# Fitting a minibinder to the loops of a dioxygenase

Our target is an Fe2OG dioxygenase domain-containing protein from an Acidobacteriota bacterium: MPKSDGPAHFHLFLLRNFLDPDHCARLTAELDSAPTTRAPVYLEGVEGTIHETVRKTASLHPARNTVRKIKRRLSSQKSALDEHFGTSLKDCERPQFLRYETGDFFVRHQDGNTDQLDFDHLRARRVSIVVFLNDSFSGGSLTFYDRRKKYGLAGETGLLVAFKADTVHEVLPVTSGKRFTIISWFR

Our starting binder has 65 residues: MERRRYRIDFVVLSDGRLRVYIFNSEGVMLPSGFNSSSEERIEEVMERLRRKMKDSDLEFRIIRE

Here is the predicted structure of the unmutated complex.
């Protein structure tokens, strides 16, 4: 019976059908054949272990016009995000397009705006954005943490999720399929 | 007051680039912001981190790809 009031506790901004299913399908098809680079990963920790890997994901590089159109769509959310978070946001960063395959993940982290470190460019990130392009995967939950509170979001085609950049979160390992997302940050 | 503890991993890529990862005591990765271009700058980055985080205990590791 008791369950986390996850979206409210984490102050999540949720916008269903930010991209409609047909748009998600067309974009995913483009991304599936786009040039790819693997995101930075290191594997070596203490001798004989690989448990020190922090992130496994692929960056996808669609056409420049696709990137510009998506950036405009994300930028159009500024007023709604300002209202939800009580902020005066500037612009969003150039969107990144990510694919997580089976075994891919991102360990618990903060995106920015943390009082623990004072680095100008990452401190400027105030709101994090994830847009899910598909739901045809298992695992890969976008999971949020605050002390003992936890909330996992499996994803939904066309869903935009925004959260404060200092929110501790992770992408749990994908266990089957391919997880396609768009990410960005407002400053 | 208890000092905060951090683990800083310097990952030296095969092409000589340096990546810096910072973890707090709970294992949460924090944004670092250091994008050094080479291994030769590890000592400089360590010194900058010691100055910025002088009230903390730092554990440095060097990991070579």

The site is mostly loops. The binder's central loop, around Val28 to Pro31, follows the target from Arg108 to Leu117, with binder Met29 pairing backbone to backbone with target Arg108 and Gln110. The binder's strands cover target Tyr42 and Val54, and its helix meets target Phe119.

Every structure and outcome here is inferred from a prediction model, with nothing measured. Each design modifies the best so far, which we call the parent.

## Tyr6Phe/Ser36Pro

With Tyr6Phe/Ser36Pro in place, the binder is predicted to outperform its parent. On the binder's first strand, Tyr6 hydrogen-bonds to target Gln116. Phenylalanine, lacking the hydroxyl, rests against both Gln116 and Leu117 in a shifted pose, and may better suit that leucine. Binder Pro36 makes no lasting contact but could stiffen its loop, so we cannot assign credit. We keep both replacements.

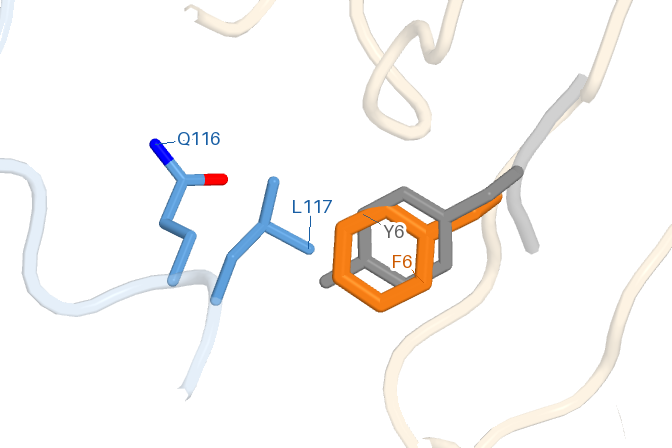
Tyr6Phe beside target Gln116 and Leu117, with the old side chain gray, the new one orange and the target blue. Throughout, dashed lines are the polar contacts of just the one model drawn; the text goes by what most predictions agree on, which may be fewer bonds.

## Asn35Tyr/Lys52Asn

With Asn35Tyr/Lys52Asn, the binder's modelled hold loosens, so the parent stays. Helix position 52 still touches target Phe119, and loop position 35 remains outside the interface. The binder moves, however, and its Glu26 loses a backbone hydrogen bond to target Arg108, which may contribute.

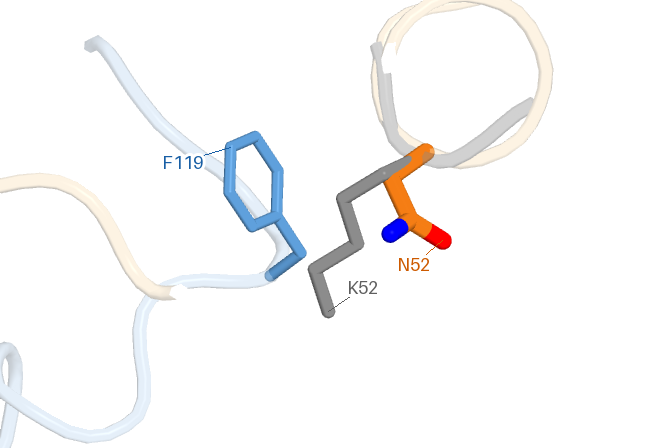
Lys52Asn near target Phe119, with the old binder laid onto the new pose.

## Glu26Asn/Pro31Val/Lys52Arg

The prediction flags Glu26Asn/Pro31Val/Lys52Arg as possibly neutral for affinity, and we keep the parent. Binder Pro31 nestles among target Gln110, Asp111, Gly112, Thr114 and Leu122. Valine covers less of that patch but pairs with the Gln110 backbone. Binder position 26 lets go of target Arg108, while Arg52 bonds to target Asp118's backbone. Gains and losses may cancel.

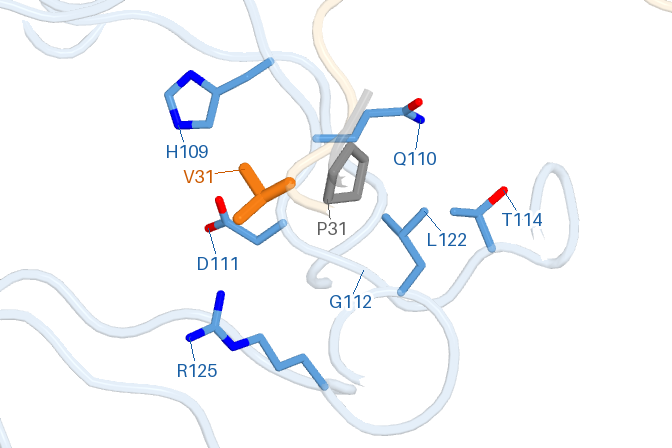
Pro31Val among target His109, Gln110, Asp111 and their neighbours.

## Pro31Ala/Ser32Glu

With the parent as baseline, Pro31Ala/Ser32Glu lowers predicted affinity and is dropped. Of proline's partners, the smaller alanine retains only target Leu122. Binder Glu32 trades a backbone bond to target His121 for a salt bridge with target Arg55, apparently too little compensation in the altered pose.

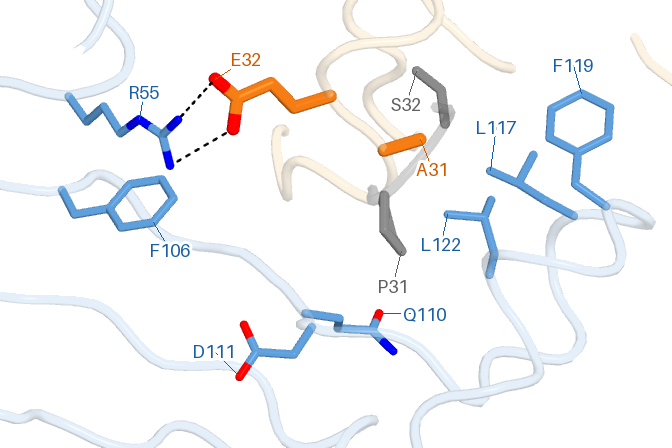
Pro31Ala/Ser32Glu with target residues including Arg55, Gln110 and Leu122.

## Phe6Asn/Tyr21Arg/Glu65Gly

With Phe6Asn/Tyr21Arg/Glu65Gly in place, the binder is predicted to fall far short of the parent. Two aromatic strand residues disappear: Phe6, which meets target Gln116 and Leu117, and Tyr21, which meets target Val41 and His51. Terminal Glu65 has no regular partner. Losing the rings plausibly hurts, but the model cannot place this binder reliably, so its contacts are unknown.

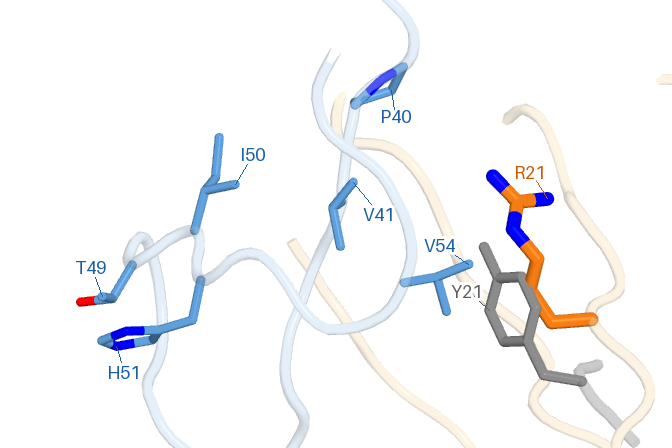
Tyr21Arg with target residues including Val41, His51 and Val54.

## Arg4Ala/Ile22Tyr/Pro31Asn

With Arg4Ala/Ile22Tyr/Pro31Asn, the computed hold loosens sharply. Alanine removes binder Arg4's hydrogen bonds to the backbone of target Asp115 and Gln116. Strand position 22 keeps its partners. Binder Asn31 finds hydrogen bonds to target Gln110, Asp111 and Arg125, but the pose changes and bonds from binder Asn24 and Glu26 vanish. The new polar contacts seem not to repay those lost.

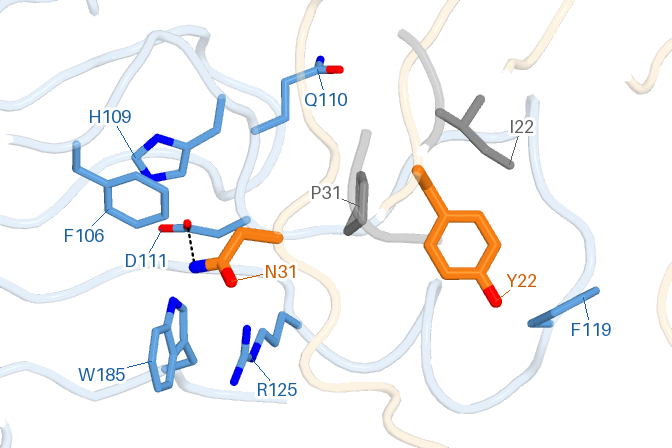
Pro31Asn and Ile22Tyr with target residues including Gln110, Asp111, Phe119 and Arg125.

## Leu13Ala/Leu30Met/Met53Glu

For Leu13Ala/Leu30Met/Met53Glu, the prediction flags a large affinity loss. Binder Met30 keeps leucine's partners, target Gln116 and Leu117, while position 53 moves from target Phe119 to Leu117. A charge beside that leucine could be costly, and trimming strand residue Leu13 could weaken the binder's fold. The contacts alone do not settle it.

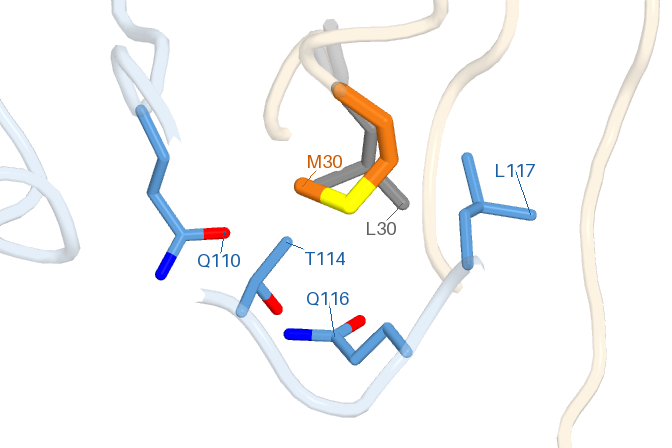
Leu30Met beside target Gln110, Thr114, Gln116 and Leu117.

## Asn24Asp/Met29Leu

Relative to the parent, Asn24Asp/Met29Leu raises predicted affinity, and both loop replacements carry forward. Binder Asp24 preserves the hydrogen bond to target Gln116 and now also lies against it. Binder Leu29 keeps the backbone pairing and its contact with target His109, exchanging target Val41, Val54 and Phe106 for Val107. The less flexible leucine may seat the loop better, though either replacement could be responsible.

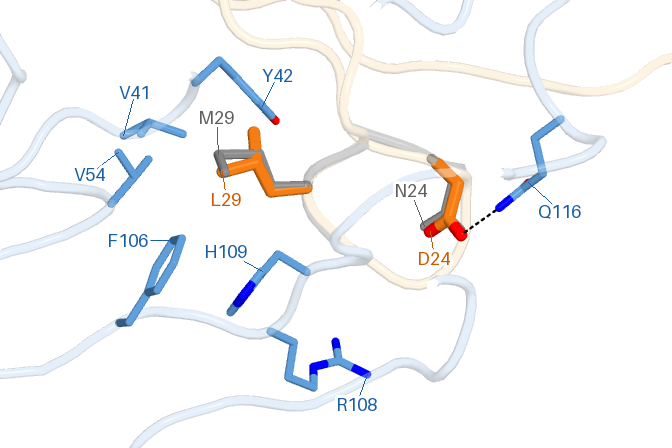
Met29Leu and Asn24Asp with target residues including Arg108, His109 and Gln116.

## Arg17Lys/Glu26Asn/Val28Ile

Carrying Arg17Lys/Glu26Asn/Val28Ile, the binder is expected to underperform its new parent badly. Strand position 17 stays clear of the target, and Ile28 retains target Arg108, His109 and Val168. Binder position 26 again loses its bond to Arg108, but that also happens in the earlier, neutral Glu26Asn design, so the size of this drop is unexplained.

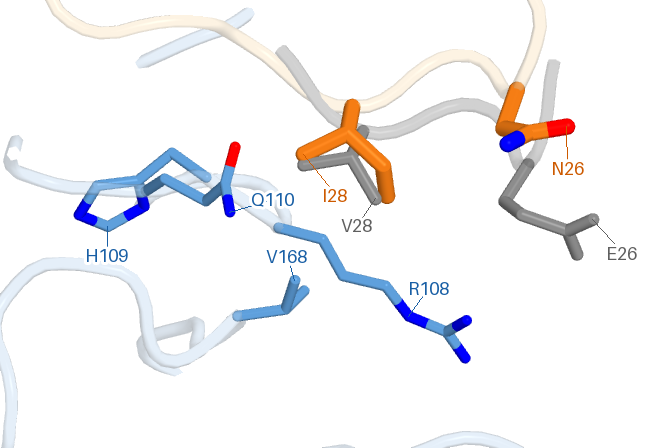
Val28Ile and Glu26Asn near target Arg108, His109, Gln110 and Val168.

## Leu29Pro/Leu30Val/Ser32Asn

With Leu29Pro/Leu30Val/Ser32Asn, the predicted grip weakens greatly, and no dependable arrangement emerges. Proline lacks an amide hydrogen, so it probably disrupts position 29's backbone pairing with target Arg108 and Gln110. Shortening binder Leu30 beside target Leu117, or changing binder Ser32 beside target Phe119, may add to the damage.

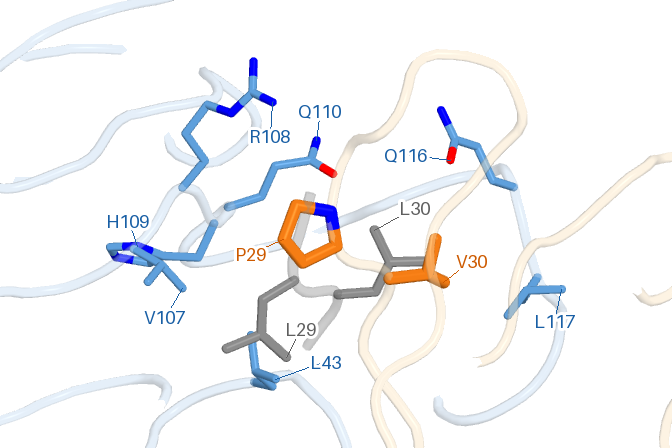
Leu29Pro/Leu30Val with target residues including Arg108, Gln110 and Leu117.

## Phe6His/Gly27Met/Val28Met

The flag on Phe6His/Gly27Met/Val28Met is a steep loss of computed affinity. Binder position 6 swaps nonpolar contact with target Leu117 for a hydrogen bond to Gln116. Binder Met28 adds target Gln110 to valine's partners, Met27 finds none, and the binder repositions. Perhaps the loop needs glycine's backbone freedom at 27, but this design cannot isolate that.

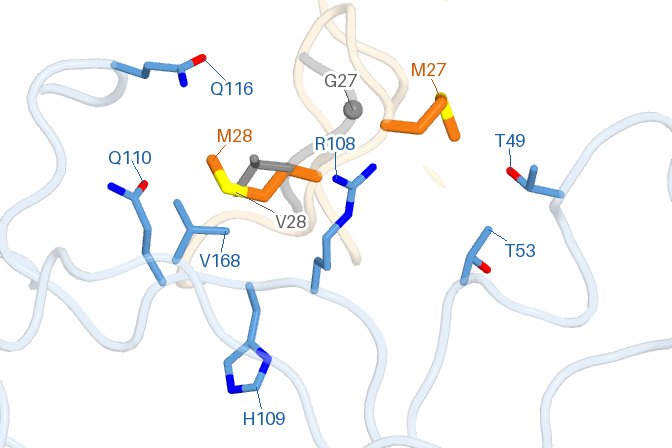
Val28Met and Gly27Met with target residues including Arg108, His109, Gln110 and Val168.

## Leu13Gly/Leu30Phe/Glu65Ser

Against the parent, Leu13Gly/Leu30Phe/Glu65Ser greatly lowers modelled affinity. Binder Phe30 additionally reaches target Gln110, but its bulk may displace the loop: binder Asp24 loses target Gln116, and binder Pro31 loses target Thr114. Gly13 gives up target Thr49 and could destabilize its own strand. Position 65 remains unengaged.

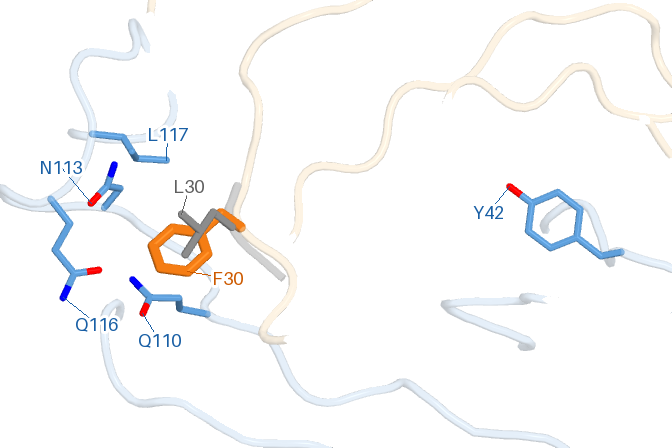
Leu30Phe with target residues including Gln110, Gln116 and Leu117.

## Arg19Thr/Gly33Leu

With Arg19Thr/Gly33Leu in place, the binder roughly matches the parent in prediction, so neither replacement stays. The binder's loop residue Gly33 only grazes target His121, whereas leucine lies against Asp120, His121 and Leu122 and pairs with Asp120's backbone. That gain may be offset as binder Phe6 leaves target Leu117 and strand position 19 loses its faint contacts.

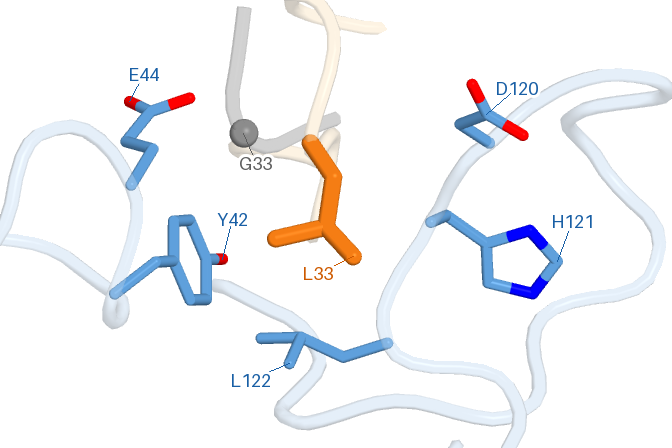
Gly33Leu with target residues including Asp120, His121 and Leu122.

## Arg19Val/Gly33Pro/Asn35Asp

With Arg19Val/Gly33Pro/Asn35Asp, the predicted hold tightens, and this design becomes the parent. Binder Pro33 sits against target Phe119 and Leu122, with a backbone hydrogen bond to His121. Its ring may supply both nonpolar surface and rigidity. Binder Lys52 also gains a bond to target Asp118's backbone. Binder Val19 merely brushes target Tyr42 and Asp35 has no stable partner, though either could help indirectly.

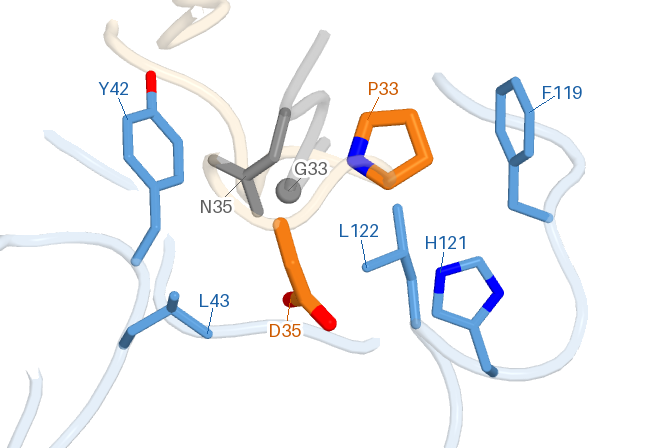
Gly33Pro/Asn35Asp with target residues including Phe119, His121 and Leu122.

## Arg4Ser/Pro31Lys

Arg4Ser/Pro31Lys is flagged for a large predicted affinity loss. Binder Ser4 loses arginine's bond to target Asp115. Binder Lys31 leaves proline's niche for target Tyr42 and approaches target Arg125, where like charges probably repel. As the binder shifts, its Leu29 and Leu30 also shed contacts.

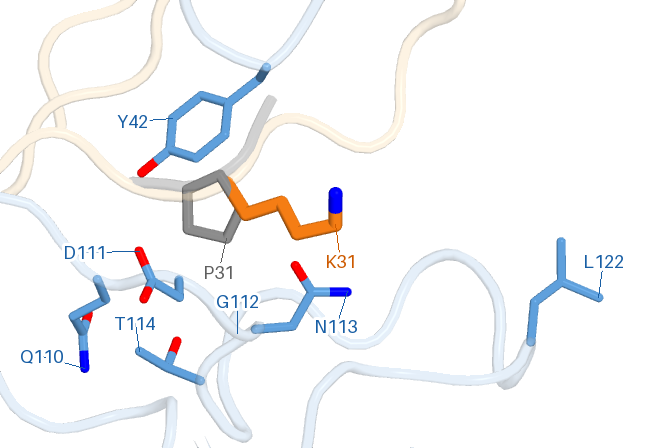
Pro31Lys with target residues including Tyr42, Asp111 and Leu122.

## Glu2Lys/Phe34Tyr

Glu2Lys/Phe34Tyr keeps predicted affinity near the parent's baseline and is not adopted. Neither loop position engages the target consistently, before or after, which may explain why a reversed charge and an added hydroxyl are tolerated. Binder Met53 simply switches from target Leu117 to Phe119.

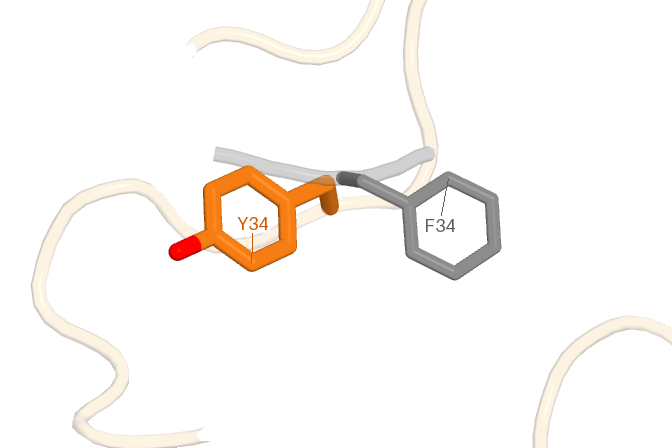
Phe34Tyr, with no target residue near enough to draw.

## Ser25Glu/Ser32Glu/Met46Lys

With Ser25Glu/Ser32Glu/Met46Lys in place, the binder is predicted to underperform, and the parent stays. Loop position 25 and helix position 46 remain off the interface. Binder Ser32 skims target Leu122, and glutamate skims His121 too, while binder Pro33 loses Leu122. The new charges may disturb the loop or the fold.

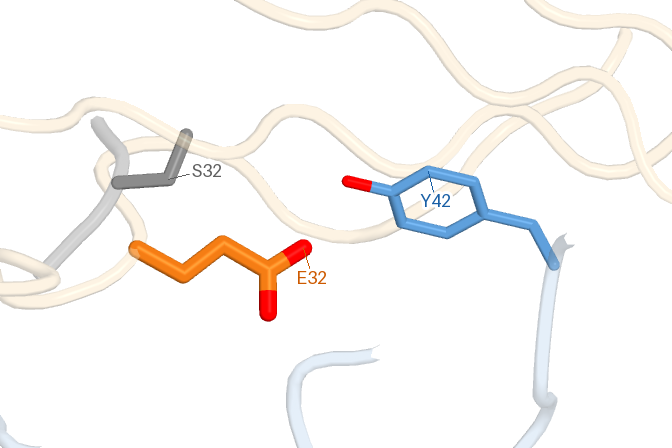
Ser32Glu shown with target Tyr42.

## What this target wants

The best design, predicted to be far better than the start, combines Tyr6Phe/Arg19Val/Asn24Asp/Met29Leu/Gly33Pro/Asn35Asp/Ser36Pro: MERRRFRIDFVVLSDGRLVVYIFDSEGVLLPSPFDPSSEERIEEVMERLRRKMKDSDLEFRIIRE

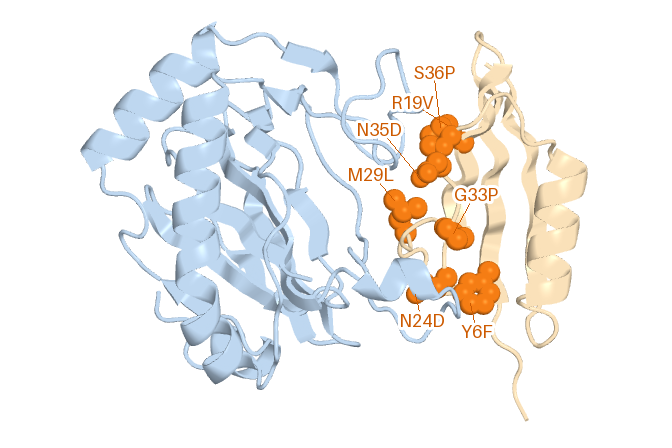
The final complex, with the target pale blue, the binder pale orange and the changed side chains as orange spheres.

The predictions favor a binder loop fitted closely along target Arg108 to Leu122. In that loop, Val28 meets target His109 and Val168, Leu29 pairs with the backbone of target Arg108 and Gln110, and Leu30 covers target Gln116 and Leu117. Position 31 suits a compact nonpolar residue, proline or possibly valine, and proline at 33 reaches target Phe119 and Leu122.

Around the loop, they favor aromatic rings at binder positions 6 and 21, and hydrogen bonds from binder Arg4, Asp24 and Lys52 to target Asp115, Gln116 and Asp118, respectively.

They disfavor designs with proline at 29, alanine, asparagine or lysine at 31, glutamate at 32, asparagine or histidine at 6, a short side chain at 4, or any replacement tried at 30. Because replacements come in groups, each preference is an inference. Overall, the predictions appear to favor keeping the loop seated over simply adding contacts.